Student: The target is the bacterial toxin RelE: MHIITRKRLNDFVQIHPETRSALEHWYRHMKRNHFASFAELRALFPTADQVGKLTVFNIGGNRVRLVAAIHYNRHKVYIRAVLTHQEYDQDKWKE

The starting minibinder is: QNHQGLTPEQRDELLERVAERMFRGFRRRGRRLRRRLRRQLRRGEITRRQARRAFVRFINNFADRMMQAMDEIEQ

Co-folded model of the target and the binder:
Amino acid sequence: MHIITRKRLNDFVQIHPETRSALEHWYRHMKRNHFASFAELRALFPTADQVGKLTVFNIGGNRVRLVAAIHYNRHKVYIRAVLTHQEYDQDKWKE
Amino acid sequence: QNHQGLTPEQRDELLERVAERMFRGFRRRGRRLRRRLRRQLRRGEITRRQARRAFVRFINNFADRMMQAMDEIEQ
């Protein structure tokens, strides 16, 4: 998948350096794979969830939530928010 | 007039800027919708299931518009 963009990951890692390895692992797997559907995505990321047509990844055990819009037909992933699990539970991605 | 003169990096930056602008608008409208739904829940005007469905429809409409805008930039 083509990821738009690494900048959002890098910005979050600057604030939360302990999350670097987990986010780089997520990025590598997302970049190396083509998914045709959410069902295929969940085969690789079994903790991924949907909120409507948006996708939420659980990264680094329970440390990071990543909210993305995924355009499966064009193999694009638009990262919309990268949050701690606490920020996500407070619905901060909607703010 | 077109995006044909852009490098791959410049195109990604354009996509990111458009997506970010759209998502900021989504968040603002989403906050207003959530406040309205919470009031309606407190007043017994809607159920929790109805409130969840209304917000899911809002999310889906945003996702569809964003994908359409990204498609137009990619062409």

Tutor: Every structure and binding outcome here is a computer prediction rather than a measurement.

Student: Binder Arg34, in helix 1, rests against target Lys94. Is R34K a favourable swap?

Tutor: No, it is predicted to be unfavourable, so the starting design stays. The mutant cannot be placed reliably on the target. Lysine keeps the charge, so arginine's broader hydrogen-bonding tip may matter.

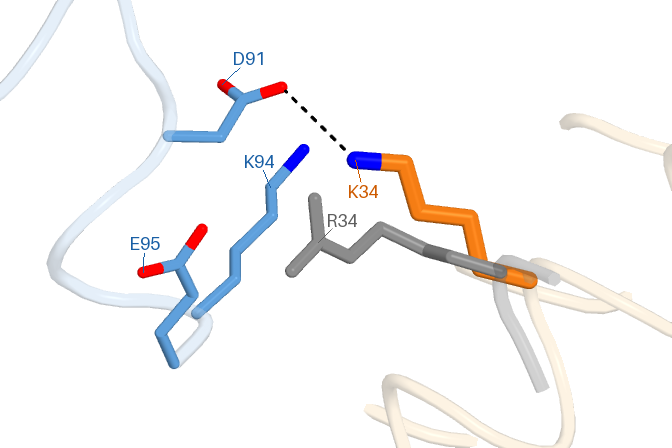
R34K near target Asp91, Lys94 and Glu95, with the old side chain gray, the new one orange and target residues blue. Only one of the repeated predictions is pictured each time, with dashes for its possible hydrogen bonds; the description keeps to bonds found in a majority of the models.

Student: Binder Val56, in helix 2, grazes target Gly52. Tighter or looser after V56I?

Tutor: Much tighter in the prediction, making this the best design so far. Ile56 packs against target Val51 and Gly52. Its extra carbon probably closes a gap that valine leaves open.

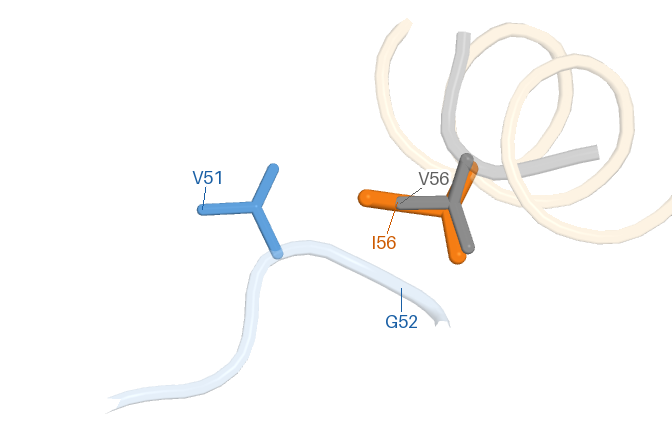
V56I beside target Val51 and Gly52.

Student: Binder Leu15, in helix 1, touches target Ile4. Suppose we add L15R. Is the binder poorer?

Tutor: Yes, it is predicted to be far poorer, and leucine stays. No dependable pose emerges, so contacts cannot explain the loss.

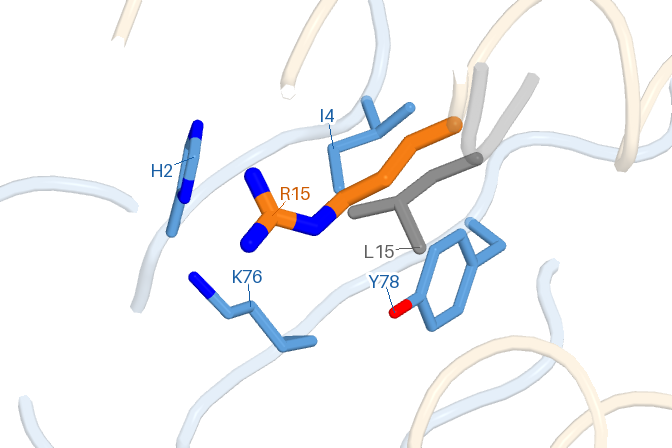
L15R among target His2, Ile4, Lys76 and Tyr78.

Student: Binder Ala19, a turn further along, brushes target Tyr78 and Arg80. Does A19L gain or lose affinity?

Tutor: It loses a great deal of predicted affinity and is dropped. There is no convincing pose, but I suspect leucine is too bulky so close to the target's strand.

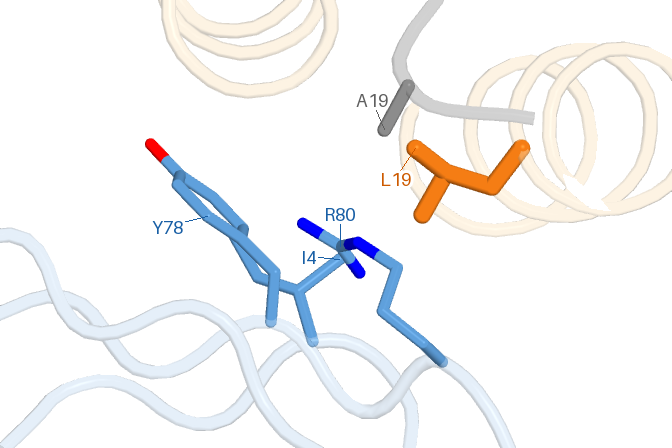
A19L near target Ile4, Tyr78 and Arg80.

Student: Binder Arg31, in helix 1, only just reaches target Glu95. Is R31K favourable?

Tutor: No, the prediction is strongly unfavourable, so arginine stays. Lys31 makes no lasting contact. Binder Glu16 also loses its salt bridge to target Arg80, and binder Met66 leaves target Ala69. The binder may shift, though the faint original contact hardly explains so large an effect.

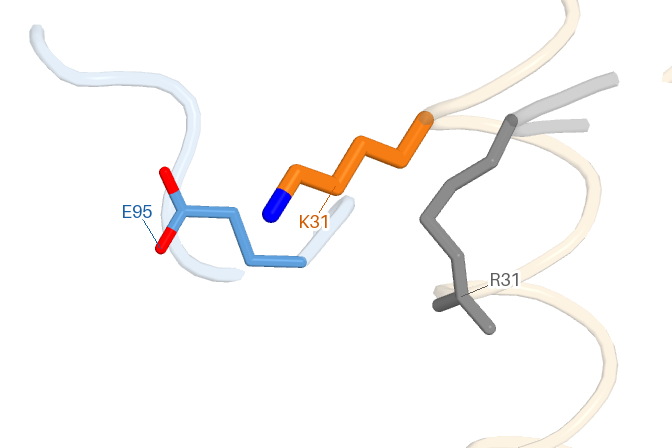
R31K beside target Glu95.

Student: Binder Ala63, in helix 2, lies against target Lys53. Tighter or looser after A63V?

Tutor: Tighter, as modelled, and it joins V56I in the best design so far. Val63 touches target Leu54 as well as Lys53, plausibly extending the hydrophobic patch. Helix 1 contacts change too: binder Phe23 trades target Trp93 for Ile79, binder Glu16 loses its salt bridges, and binder Arg27 comes up against the similarly charged target Arg80.

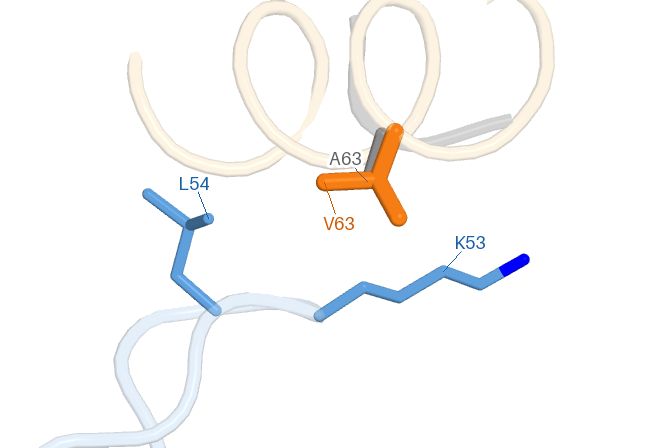
A63V beside target Lys53 and Leu54.

Student: Binder Leu15 still touches target Ile4. Suppose L15R is made on this design. Is the binder poorer?

Tutor: No, it is predicted to be about as good, and leucine is retained. Arg15 lies along target Ile4 and Tyr78, with its charge near target Lys76, so added packing may offset repulsion. Evidently the same swap can fare differently as the rest of the binder changes.

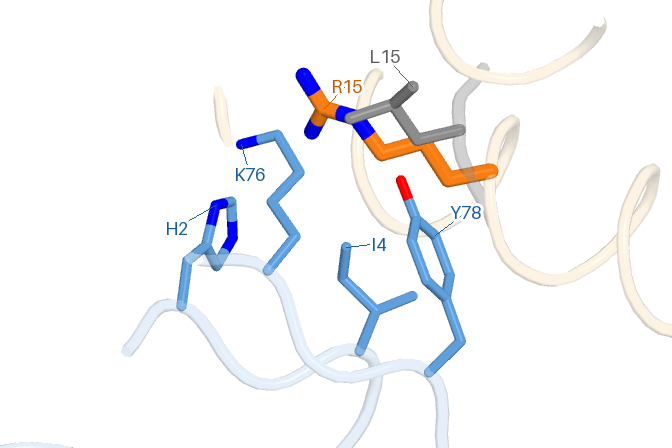
L15R with target His2, Ile4, Lys76 and Tyr78.

Student: Binder Glu16 now contacts target Ile4 and Thr5, and binder Ala19 meets target Tyr78. Does E16A+A19K gain or lose affinity?

Tutor: Predicted affinity falls sharply, and neither swap is kept. The mutant has no reliable pose. Removing an acid and adding a long base probably suits this positive surface badly, but I cannot separate the two effects.

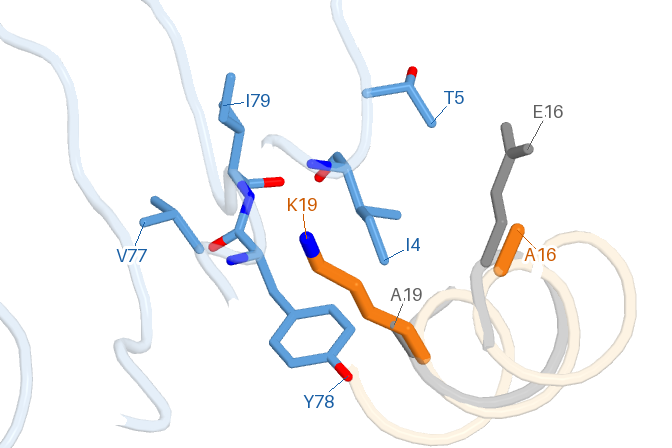
E16A+A19K laid onto the earlier design's pose, near target Ile4, Thr5 and Tyr78.

Student: Near the end of helix 2, binder Asp71 hydrogen-bonds to target His71 and forms a salt bridge with target Arg74. Binder Glu74 pairs with target Lys76. Is D71H+E74Q favourable?

Tutor: No, it is computed to be very unfavourable, so both acids stay. No trustworthy complex results. These largely neutral replacements presumably give up the attraction holding this end of the helix, though either could be responsible.

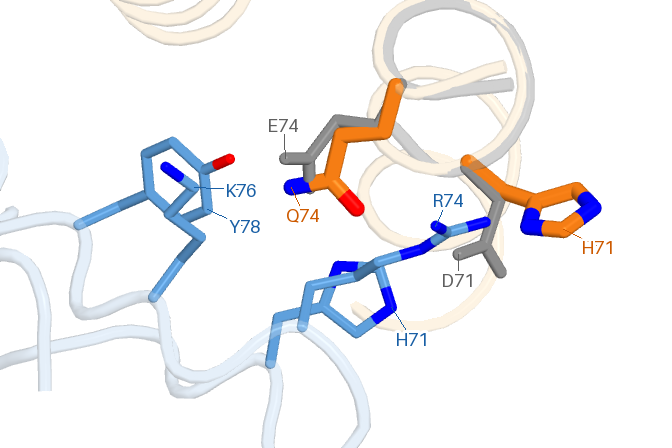
D71H+E74Q laid onto the earlier design's pose, near target His71, Arg74 and Lys76.

Student: Binder Glu16 sits against target Ile4 and Thr5, and binder Arg34 against target Lys94. Tighter or looser after E16R+R34N?

Tutor: Much looser, by prediction, and the pair is discarded. Arg16 keeps only target Thr5, while Asn34 has no stable partner. The cause could be reversing a charge near target arginines, losing the Lys94 contact, or both.

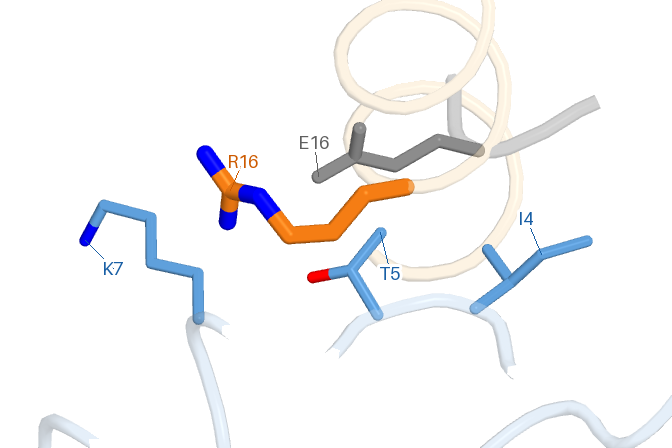
E16R near target Ile4, Thr5 and Lys7.

Student: Binder Phe23, in helix 1, packs against target Tyr78, Ile79 and Arg80. Would F23K make a poorer binder?

Tutor: Yes, a poorer one is predicted, so phenylalanine stays. Lys23 still touches target Arg80 but brings positive charge near it and target Arg8. Repulsion and lost ring packing likely outweigh gains elsewhere, such as binder Glu16 pairing again with target Arg8.

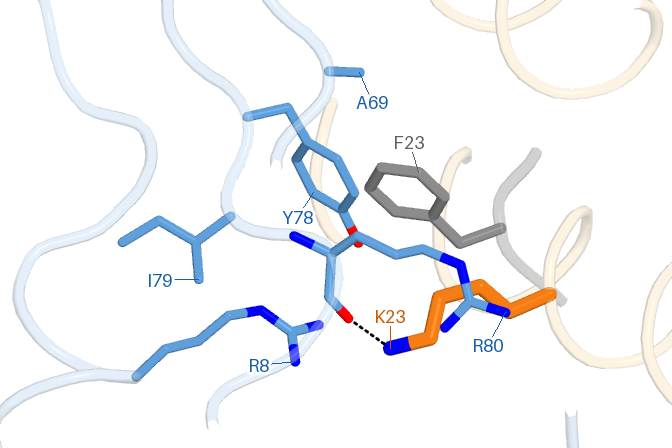
F23K among target Arg8, Tyr78, Ile79 and Arg80.

Student: In helix 2, binder Asn60 hydrogen-bonds to the backbone of target Lys53, while binder Asp64 packs against that lysine and pairs with its charge. Does N60Q+D64E gain or lose affinity?

Tutor: It loses predicted affinity and is set aside. Gln60 still touches the target loop but lacks the hydrogen bond, and Glu64 keeps the salt bridge without the packing. Both side chains are a carbon longer, which suggests that reach matters here.

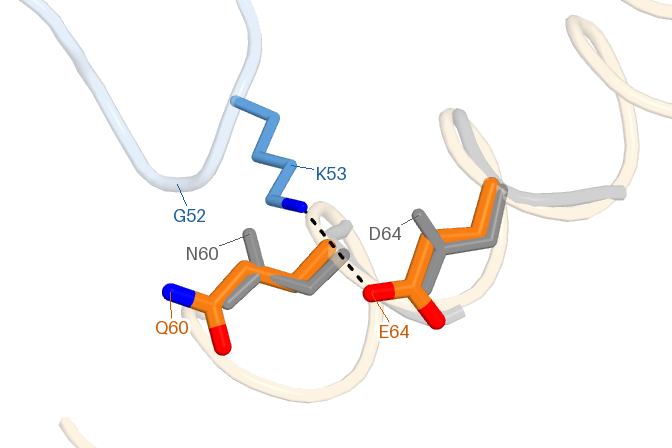
N60Q+D64E beside target Gly52 and Lys53.

Student: Binder Leu15 contacts target Ile4, and binder Phe55, in helix 2, contacts target Lys94. Is L15I+F55H favourable?

Tutor: It is neutral in the prediction, leaving the best design so far unchanged. Ile15 touches target Tyr78 instead, His55 keeps target Lys94, and binder Ile59 leaves target Val51. The new packing may be roughly equivalent, or the swaps may cancel.

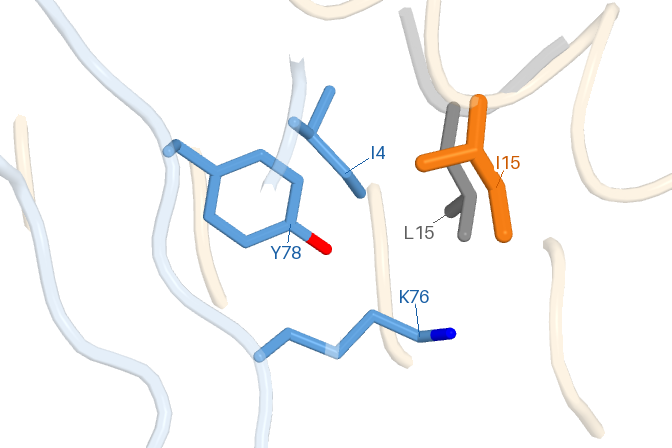
L15I near target Ile4, Lys76 and Tyr78.

Student: Binder Met70, in helix 2, leans on target Tyr78. Tighter or looser after M70Y?

Tutor: Far looser, as modelled, so methionine stays. Tyr70 still meets target Tyr78, but among other changes, binder Phe23 loses target Ile79 and binder Ile59 loses target Val51. The rigid ring may displace the helices where flexible methionine fits.

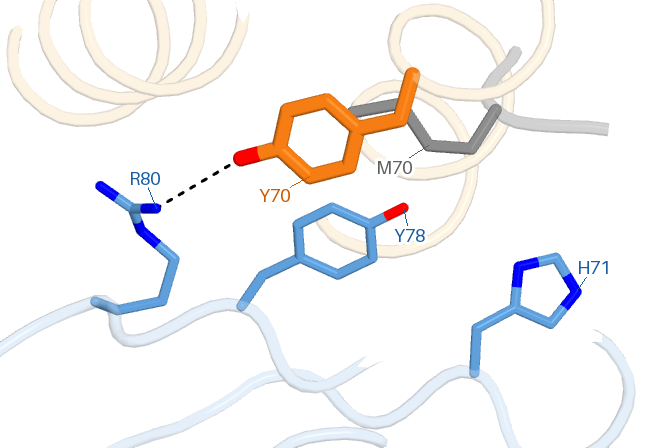
M70Y near target His71, Tyr78 and Arg80.

Student: Binder Leu15 touches target Ile4. Binder Arg27, also in helix 1, lies against target Arg80 and hydrogen-bonds to the backbone of target Glu95. Suppose we make L15F+R27L. Is the binder poorer?

Tutor: No, it is predicted to bind better and becomes the best design so far. Phe15 spans target Ile4, Lys76 and Tyr78, while Leu27 packs against target Lys94 and Glu95. Binder Glu16 regains salt bridges to target Arg8 and Arg80, and binder Glu20 pairs with that Arg80 too. Broader packing and relief of repulsion could both help, but neither swap is tested alone.

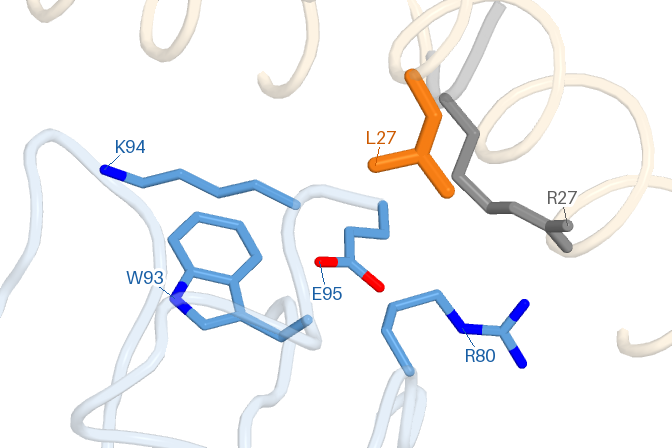
R27L among target Arg80, Trp93, Lys94 and Glu95.

Student: Binder Phe26, in helix 1, now only skims target Trp93. Does F26I gain or lose affinity?

Tutor: It loses heavily in predicted affinity, so the ring stays. Ile26 has no persistent target contact, binder Phe23 loses target Trp93, and binder Glu16 and Glu20 lose their bridges to target Arg80. Phe26 may help position its neighbours.

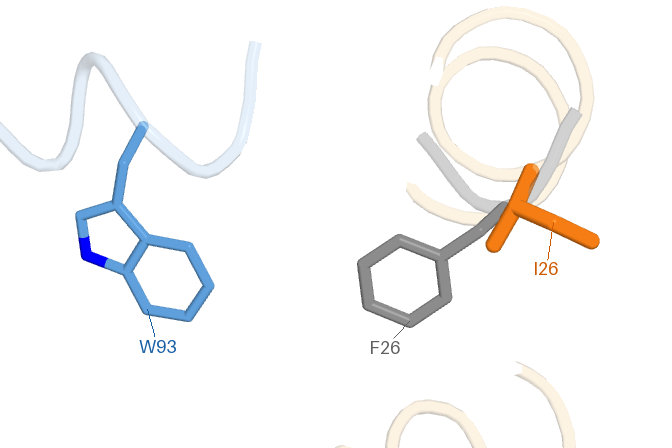
F26I beside target Trp93.

Student: Binder Leu27 meets target Lys94 and Glu95, and binder Ile56 covers target Val51 and Gly52. Is L27R+I56R favourable?

Tutor: No, it is predicted to be highly unfavourable and is not kept. Arg27 recovers its hydrogen bond but again approaches target Arg80, which loses its bridges to binder Glu16 and Glu20. Arg56 gives up target Val51. Repulsion and lost hydrophobic packing may both contribute.

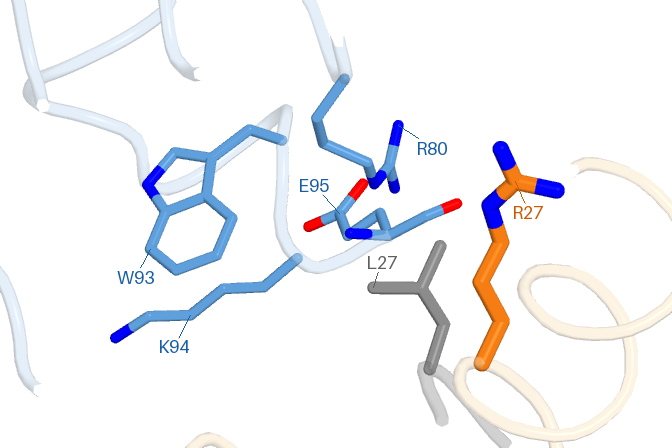
L27R among target Arg80, Trp93, Lys94 and Glu95.

Student: Which design is best overall?

Tutor: The one carrying L15F+R27L+V56I+A63V, which has a confidently modelled interface and is predicted to bind far better than the start: QNHQGLTPEQRDELFERVAERMFRGFLRRGRRLRRRLRRQLRRGEITRRQARRAFIRFINNFVDRMMQAMDEIEQ

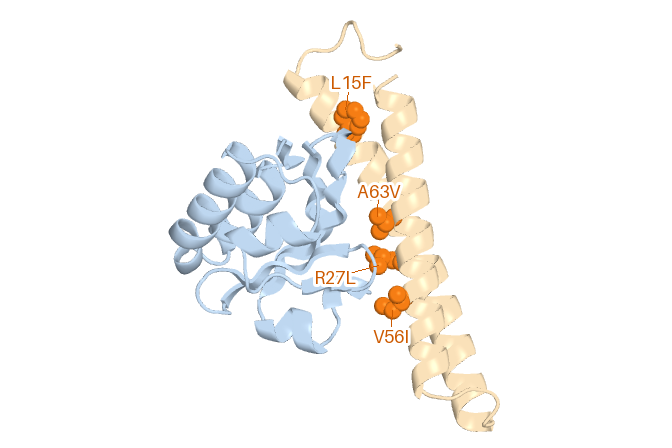
The final complex, with the target pale blue, the binder pale orange and side chains that differ from the start as orange spheres.

Student: So what does this target want from a binder?

Tutor: The predictions favour closely fitted hydrophobic side chains flanked by acids. Binder Ile56 and Val63 are the clearest gains, each a modest enlargement that joins binder Ile59 against the target's Val51 to Leu54 stretch. Binder Phe15 and the flexible Met70 cover target Tyr78, the aromatic binder Phe23 meets target Arg80 and Trp93, and the uncharged binder Leu27 lies against the target's tail.

For charge, they favour binder Glu16 and Glu20 facing target Arg8 and Arg80, and binder Asp71 and Glu74 facing target Arg74 and Lys76. The short binder pair Asn60 and Asp64 suits target Lys53.

They argue against positive charge near target Arg80, bulk at binder position 19 and tyrosine at binder position 70. They also favour leaving binder Phe26, Arg31 and Arg34 alone, since even mild swaps there cost predicted affinity.